Engineer: An arginine on a loop of the target, bacterial phosphoribosyl-AMP cyclohydrolase, faces two acidic side chains of our starting antibody Fv.

The target sequence is MRPDFERNGGLIRVIAQDAVTYEVLMDAFMSEEAFDETMRTGRVVYYSRSRMRIWRKGEESGHVQLVRSIRINCNRDALLILVEQVGLAACHDGYRSCYYREITDDGWKVISERVFDPQVVYGKKGT

The starting design is VH: EVQLVESGGGLVQPGGSLKLSCAASGFTFSDHHMHWVRQASGKGLEWVGRIRIKLYNYATAYAASMRGRLTISRDDSKNTAFLQMNSLKSDDTAMYYCVIEEQAYLAQWGQGTLVTVSS VL: DIVMTQSPLSLSVTPGEPASISCRSSQSDGGTPIIIIVEWYLQKPGQSPQPLIYLTDERVSGVPDRFSGSGSGTDFTLKIIRVEAEDAGTYYCMQSTLHSSTFGQGTRLEIK

Structure prediction before any mutation:
Amino acid sequence: MRPDFERNGGLIRVIAQDAVTYEVLMDAFMSEEAFDETMRTGRVVYYSRSRMRIWRKGEESGHVQLVRSIRINCNRDALLILVEQVGLAACHDGYRSCYYREITDDGWKVISERVFDPQVVYGKKGT
Amino acid sequence: EVQLVESGGGLVQPGGSLKLSCAASGFTFSDHHMHWVRQASGKGLEWVGRIRIKLYNYATAYAASMRGRLTISRDDSKNTAFLQMNSLKSDDTAMYYCVIEEQAYLAQWGQGTLVTVSS
Amino acid sequence: DIVMTQSPLSLSVTPGEPASISCRSSQSDGGTPIIIIVEWYLQKPGQSPQPLIYLTDERVSGVPDRFSGSGSGTDFTLKIIRVEAEDAGTYYCMQSTLHSSTFGQGTRLEIK
């Protein structure tokens, strides 16, 4: 059984969920090429719609997502991938999860703390 | 510089208990999963277990052959990991390494502490 | 636990010649496929082990490019293009699941 890439124009949605805590970390899209590379390497590979190309998450930082389980939805057009997220944050803004805002009566509120501050992460000054 | 220093090894009788310590310095200890790996003289490496960071509620995992006899713990405020071993047998005689995980691999290894379980 | 089986268990190589070490995993039963990723470690005589390769094919920083890793499924290989004297030691492959990590038995490399 393979994902039905034709149903949605060549892409499927992928939800990455922490394999240990079950926290949902992020979602993104996967082309058939990205899916095949994910299955071959055991590292999650996405397709960036904004850049229109393969996105090998963590390729530069080392913060890859190791595949621990892959589940497919009933329509075969989305995957739930249980991952081990290397590094503390799945979100480039320094949060563990990209889902760090919650809607309230008064609008959206941040509900988690950064696991690192992106502006402070690497030696401030040329060291 | 990164340092991992194991201690607490020594001679112990079969059926006895021993607690090993691993003192860490030169890096942010609380950001890294910690492993214990052992090696009997002239033998290969054997993974003993792992303790995850606080983000994962310090979840532990142990080699099947070791379950029920070992407890791995850590104290992030003291940059120290521990291996409590109970019901020791002669085939537990080995060098025990403390190992820090970086980038999903076993990056930094201590020098080891020798545990000898006499007959 | 997954069993990792290395071959050969010992080899002797002339300096400048290639070496190849294989590692095969036991496979998971039924259910969801397990995608195996391996690491390679070198233990030089009298020393603690050191990492060489992770994520099956990524070199650890500072490891010479004569070392390469490859493989997928259950079959994995470490290759050394031109063996040098400092490469002597015992090589281990390792894999990890959520529940355990396991090493291969080791492959002793001697330099002639």

How do they meet?

Analyst: Every structure and binding effect here is inferred by computation, not observed. Numbering is sequential along each chain; antibody residues are marked heavy or light, and all others are the target's.

That arginine, Arg43, forms salt bridges with light Asp57 and light Glu58 in CDR-L2. In CDR-H2, heavy Arg52 pairs with Glu84, while heavy Tyr56 hydrogen-bonds to Asp18 and Arg96. This design is the first incumbent, the running best that each round edits.

Engineer: What comes of light Ile37→Thr, light Ser96→Asn and light Leu98→Phe?

Analyst: Together they are predicted to be very harmful. In CDR-L3, the phenylalanine adds Val20 and Arg68 to the leucine's contacts, but light position 96 loses its backbone hydrogen bond to Arg68. In CDR-L1, the smaller threonine gives up Gly42.

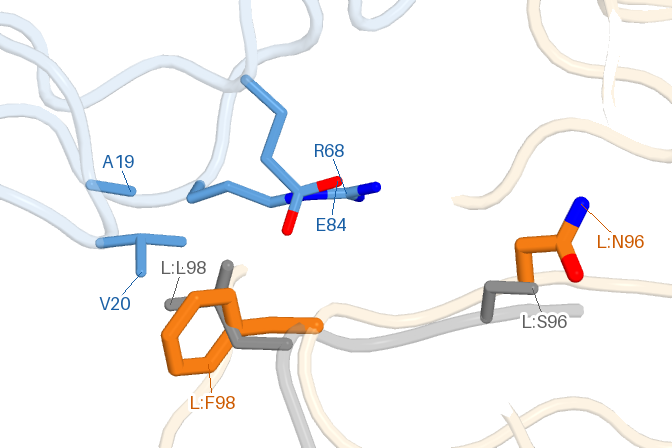
Light Leu98→Phe and light Ser96→Asn, with old side chains gray, new ones orange, and target Ala19, Val20, Arg68 and Glu84 blue. In every panel, a dashed line is a polar contact in that particular model; some don't hold up in repeat predictions, and the text doesn't count them.

Engineer: And heavy Arg52→His, light Glu58→Gln and light Thr97→Tyr?

Analyst: This round is predicted to impair binding. The salt bridges from heavy Arg52 to Glu84 and light Glu58 to Arg43 both disappear. Histidine is shorter than arginine and mostly uncharged, so it probably suits Glu84 poorly. The tyrosine, like the threonine, only grazes Arg68.

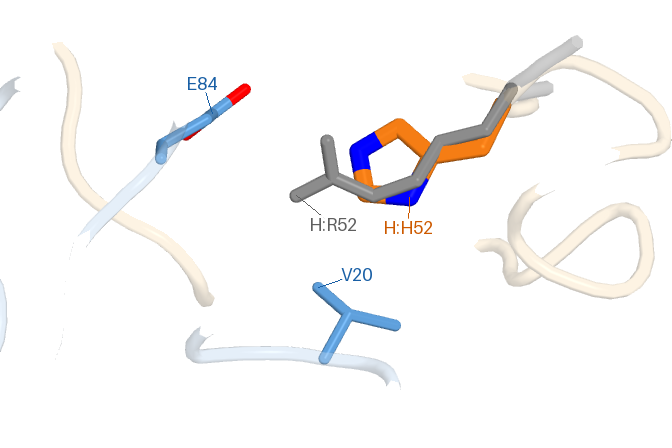
Heavy Arg52→His beside target Val20 and Glu84.

Engineer: What about heavy Tyr56→Trp, heavy Gln103→Met and heavy Ala104→Gly?

Analyst: They are predicted to be deleterious. Tryptophan reaches Gln85 and Leu88 but loses tyrosine's hydrogen bond to Arg96. In CDR-H3, methionine keeps the Gly62 contact, while glycine lacks the methyl group that rested against Val86.

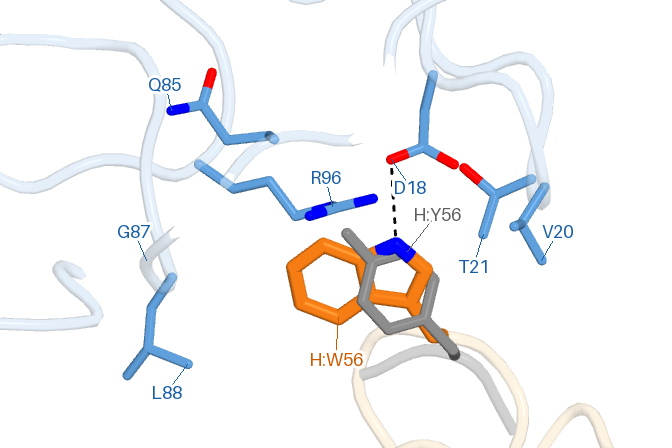
Heavy Tyr56→Trp among target Asp18, Val20, Gln85, Leu88 and Arg96.

Engineer: How do light Ile37→Tyr and light Leu98→Trp fare?

Analyst: That design is far less likely to bind, by the model. The isoleucine lay against Gly42, and the leucine against Ala19 and Glu84. Large rings may not fit there, but no reliable bound structure emerges to check that.

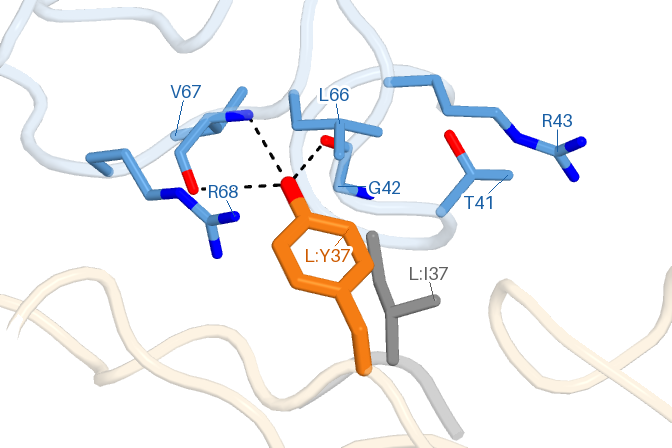
Light Ile37→Tyr near target Thr41, Gly42, Arg43 and Leu66.

Engineer: What about heavy Tyr56→Leu with light Asp57→Asn?

Analyst: The pair is predicted to improve binding, and both edits enter the incumbent. The contacts do not readily explain it: the hydrogen bonds to Asp18 and Arg96 go, as does one salt bridge to Arg43. The visible gain is next door, where heavy Leu55 settles against Leu88.

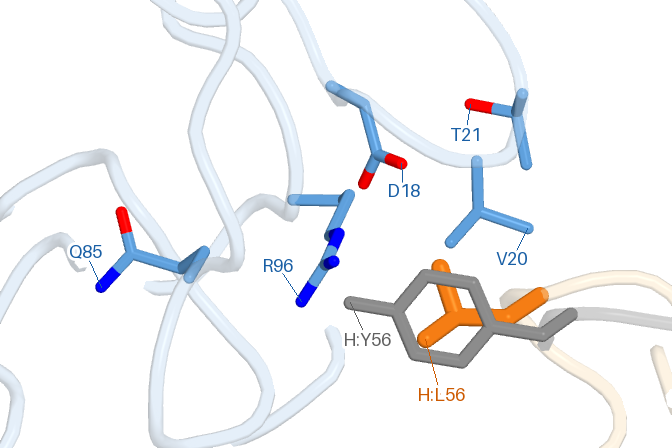
Heavy Tyr56→Leu with target Asp18, Val20, Thr21 and Arg96.

Engineer: And heavy Leu56→Thr with light Ile35→Lys?

Analyst: These are predicted to diminish binding. Threonine gains contact with Val20 and Thr21, but the CDR-L1 lysine leaves Met39 and Val67 and hydrogen-bonds to the Arg40 backbone. That greasy patch plausibly prefers isoleucine. Light Ser96 also loses its bond to Arg68.

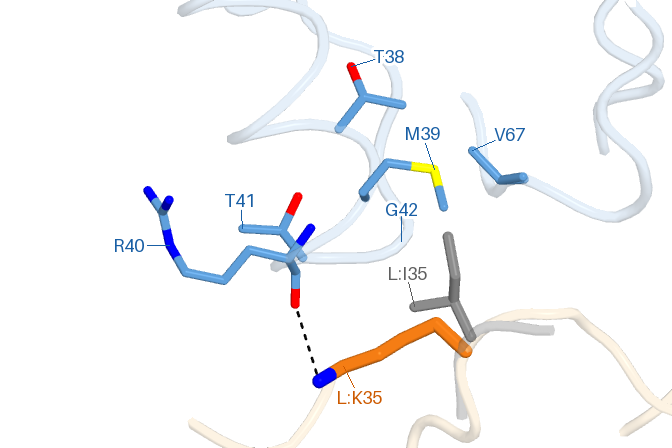
Light Ile35→Lys beside target Met39, Arg40, Gly42 and Val67.

Engineer: What happens with heavy Leu55→Lys, heavy Ala104→Val and light Leu55→Glu?

Analyst: They are predicted to be strongly deleterious, leaving no trustworthy placement of the antibody. Heavy Leu55 had met Leu88 and Val115, and light Leu55 had met Arg43 and Val64. Charges against those largely nonpolar neighbours may be costly, or the valine may crowd Val86.

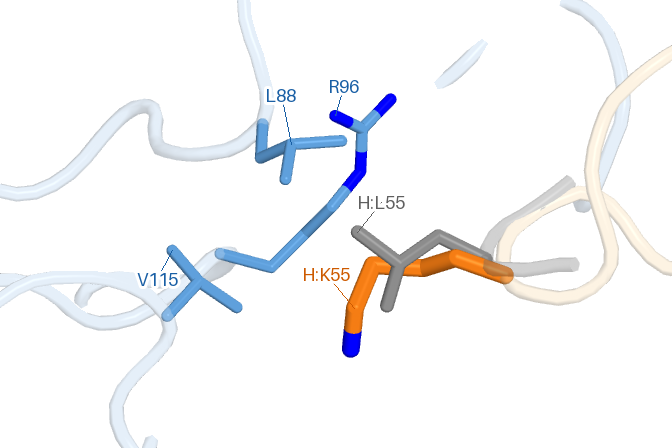
Heavy Leu55→Lys near target Leu88, Arg96 and Val115.

Engineer: How about heavy Ile53→Val and light Ile35→Val?

Analyst: By the model, binding becomes less likely. Each side chain loses one carbon. The CDR-H2 valine actually meets Leu88 more firmly, but light Val35 no longer reaches Val67, again suggesting that this contact matters.

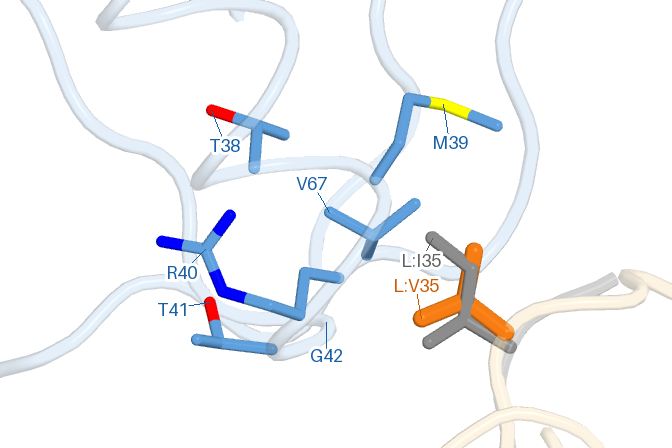
Light Ile35→Val with target Met39, Gly42 and Val67.

Engineer: And heavy Ala104→Gly with light Thr56→Leu?

Analyst: The combination is predicted to be harmful. Light position 56 has no consistent contact either way, whereas glycine again loosens the hold on Val86. The missing methyl is the likelier cause, though the round does not isolate it.

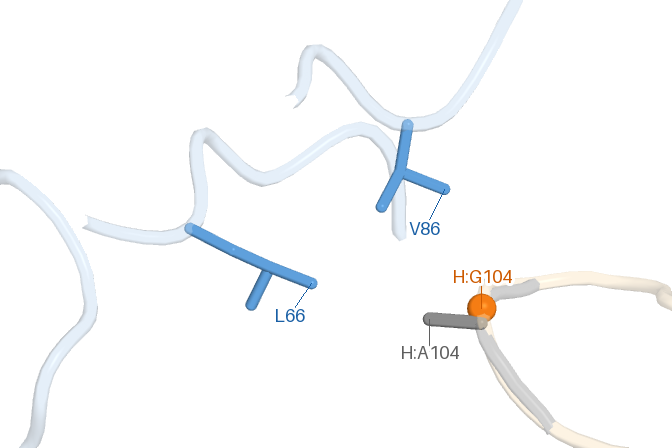
Heavy Ala104→Gly beside target Leu66 and Val86.

Engineer: What do heavy Gln103→Ser, light Ile34→Val and light Leu98→Asn do?

Analyst: They are predicted to impair binding. Asparagine trades leucine's packing against Ala19 and Glu84 for a hydrogen bond to the Ala19 backbone. Valine loses Ile70, and serine drops glutamine's faint contacts around Gly62. One polar bond may not repay that lost surface.

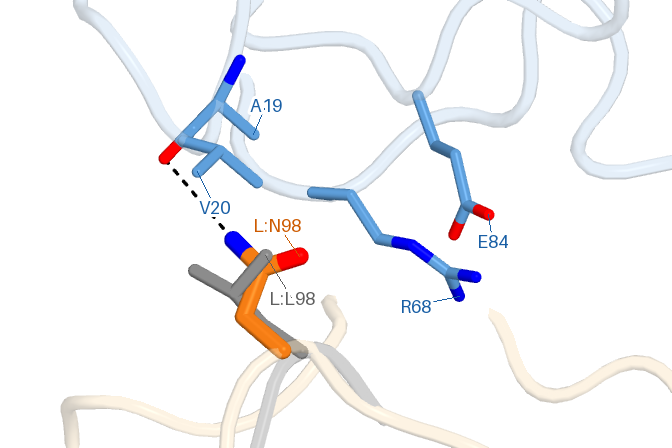
Light Leu98→Asn with target Ala19, Val20, Arg68 and Glu84.

Engineer: And heavy Asp31→Asn with light Leu98→Arg?

Analyst: This pair is predicted to be deleterious. In CDR-H1, either residue merely brushes Leu88. The arginine forfeits leucine's packing and, instead of pairing with Glu84, lands near Arg71, where repulsion is plausible.

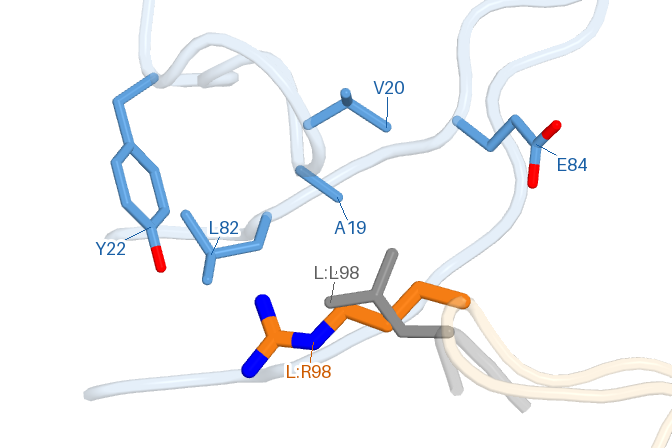
Light Leu98→Arg near target Ala19, Val20, Tyr22, Leu82 and Glu84.

Engineer: What about light Leu55→Phe, light Glu58→Trp and light Ser96→Gln?

Analyst: They are predicted to boost binding, and all three join the incumbent. Phenylalanine keeps Arg43 and Val64, adds Leu66, and bonds to Arg43 through its backbone. Tryptophan replaces a salt bridge with contact across Arg43, Glu59, Gly62 and Val64. Broad rings may suit this stretch, since they can lie against both arginine and nonpolar groups.

The glutamine loses the bond to Arg68. Elsewhere, heavy Gln103 bonds to the Ser61 backbone, light Thr32 meets Ser69, and light Ile37 shifts from Gly42 to Leu66. No single edit can take the credit.

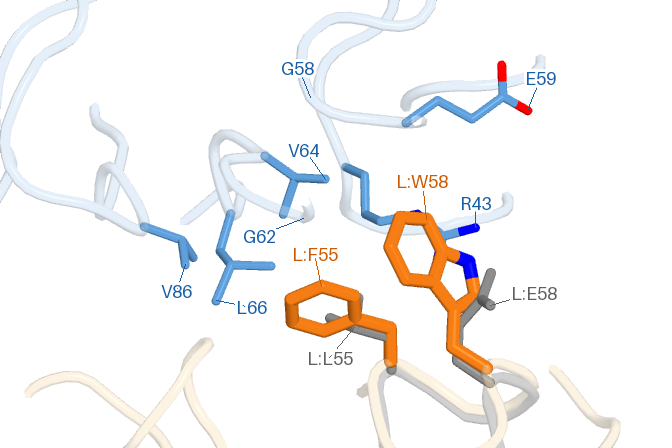
Light Leu55→Phe and light Glu58→Trp with target Arg43, Glu59, Gly62, Val64 and Leu66.

Engineer: How do heavy Asp31→Gly, heavy Leu56→Tyr and light Ile37→Gln fare?

Analyst: The set is predicted to be harmful. Tyrosine recovers its bonds to Asp18 and Arg96, and glutamine bonds to Arg43 and the Thr41 backbone. However, light position 37 leaves Leu66, heavy Leu55 leaves Val115, and the Ser61 bond breaks. Those losses may outweigh the new bonds.

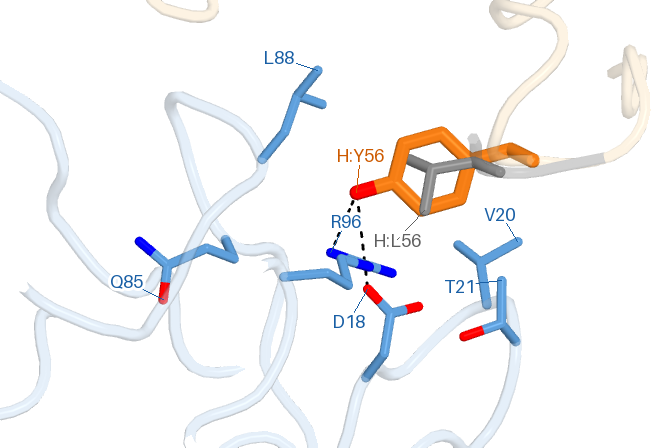
Heavy Leu56→Tyr among target Asp18, Val20, Thr21 and Arg96.

Engineer: And heavy Arg52→Lys with light Thr32→Arg?

Analyst: They are predicted to be neutral, so the incumbent stays. Lysine preserves the Val20 contact and Glu84 salt bridge that histidine lost, suggesting that a long, positive side chain suffices. The CDR-L1 arginine gives up Ser69 without evident net cost.

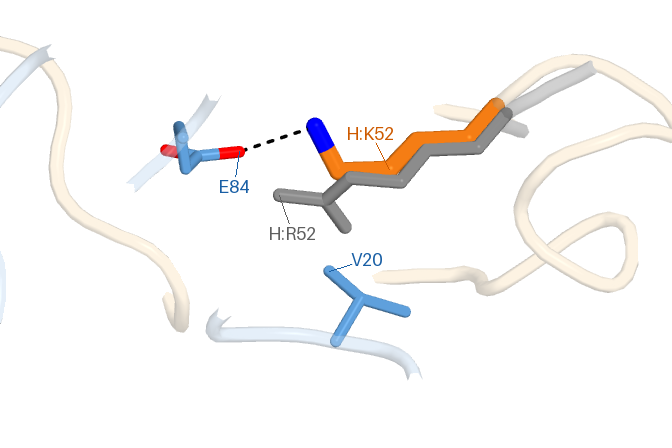
Heavy Arg52→Lys beside target Val20 and Glu84.

Engineer: What comes of heavy Ala104→Arg with light Leu98→Asp?

Analyst: This round is predicted to diminish binding. The arginine keeps Val86 and forms a salt bridge with Glu84, while the aspartate loses Ala19 and forms one with Arg68. But each also sits near the other's partner, which shares its charge, so repulsion may cancel the gains.

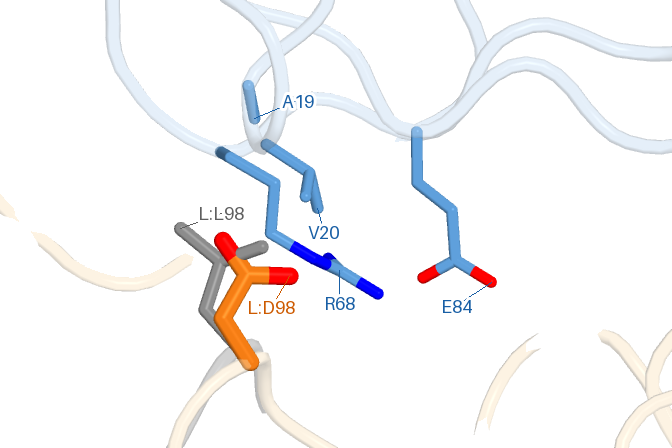
Light Leu98→Asp with target Ala19, Val20, Arg68 and Glu84.

Engineer: And heavy Leu56→Tyr, heavy Gln103→Gly and light Phe55→Leu?

Analyst: That design is less likely to bind, by the model. Tyrosine's hydrogen bonds return, but heavy Leu55 again loses Val115. Glycine gives up Ser61 and Gly62, and light Leu55 keeps the backbone bond to Arg43 while missing Leu66. Reduced coverage is a reasonable explanation.

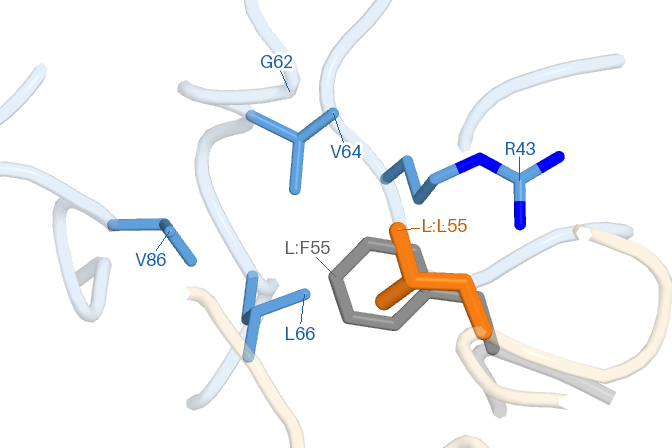
Light Phe55→Leu near target Arg43, Val64 and Leu66.

Engineer: Which design comes out best overall?

Analyst: The one from round twelve, which is predicted to improve binding over the start. It carries heavy Tyr56→Leu, light Leu55→Phe, light Asp57→Asn, light Glu58→Trp and light Ser96→Gln, and its interface is modelled with confidence.

Its sequence is VH: EVQLVESGGGLVQPGGSLKLSCAASGFTFSDHHMHWVRQASGKGLEWVGRIRIKLLNYATAYAASMRGRLTISRDDSKNTAFLQMNSLKSDDTAMYYCVIEEQAYLAQWGQGTLVTVSS VL: DIVMTQSPLSLSVTPGEPASISCRSSQSDGGTPIIIIVEWYLQKPGQSPQPLIYFTNWRVSGVPDRFSGSGSGTDFTLKIIRVEAEDAGTYYCMQQTLHSSTFGQGTRLEIK

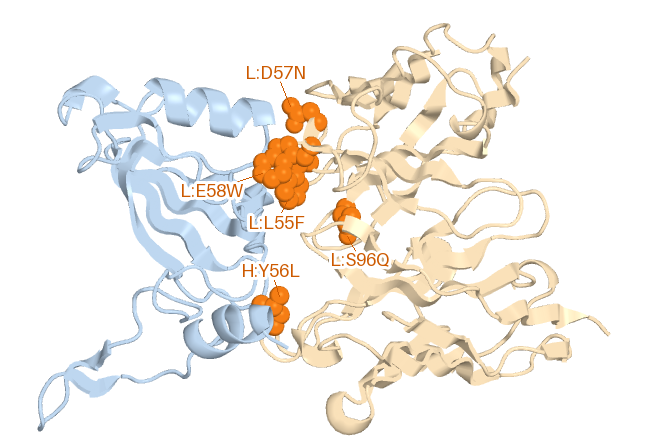
The whole final complex, with the target pale blue, the binder pale orange, and side chains that differ from the start as orange spheres.

Engineer: What does this target want from a binder?

Analyst: Every round combined edits, so single-position preferences are inferences. The predictions favor aromatic residues at light 55 and 58, covering Arg43, Val64 and Leu66, with neither original salt bridge to Arg43 required. They also favor arginine or lysine at heavy 52, opposite Glu84.

Around these, they favor nonpolar side chains of fitting size: light Ile35 against Met39 and Val67, light Ile37 against Leu66, heavy Leu55 against Leu88 and Val115, and heavy Ala104 against Val86. Light Leu98 appears well suited to Ala19 and Glu84, since every round replacing it fared worse. Heavy Gln103 supplies a polar reach to the Ser61 backbone.

They disfavor trimming those side chains, putting large rings at light 37 and 98, placing charges on nonpolar patches or between Arg68 and Glu84, and adding hydrogen bonds at the expense of packing.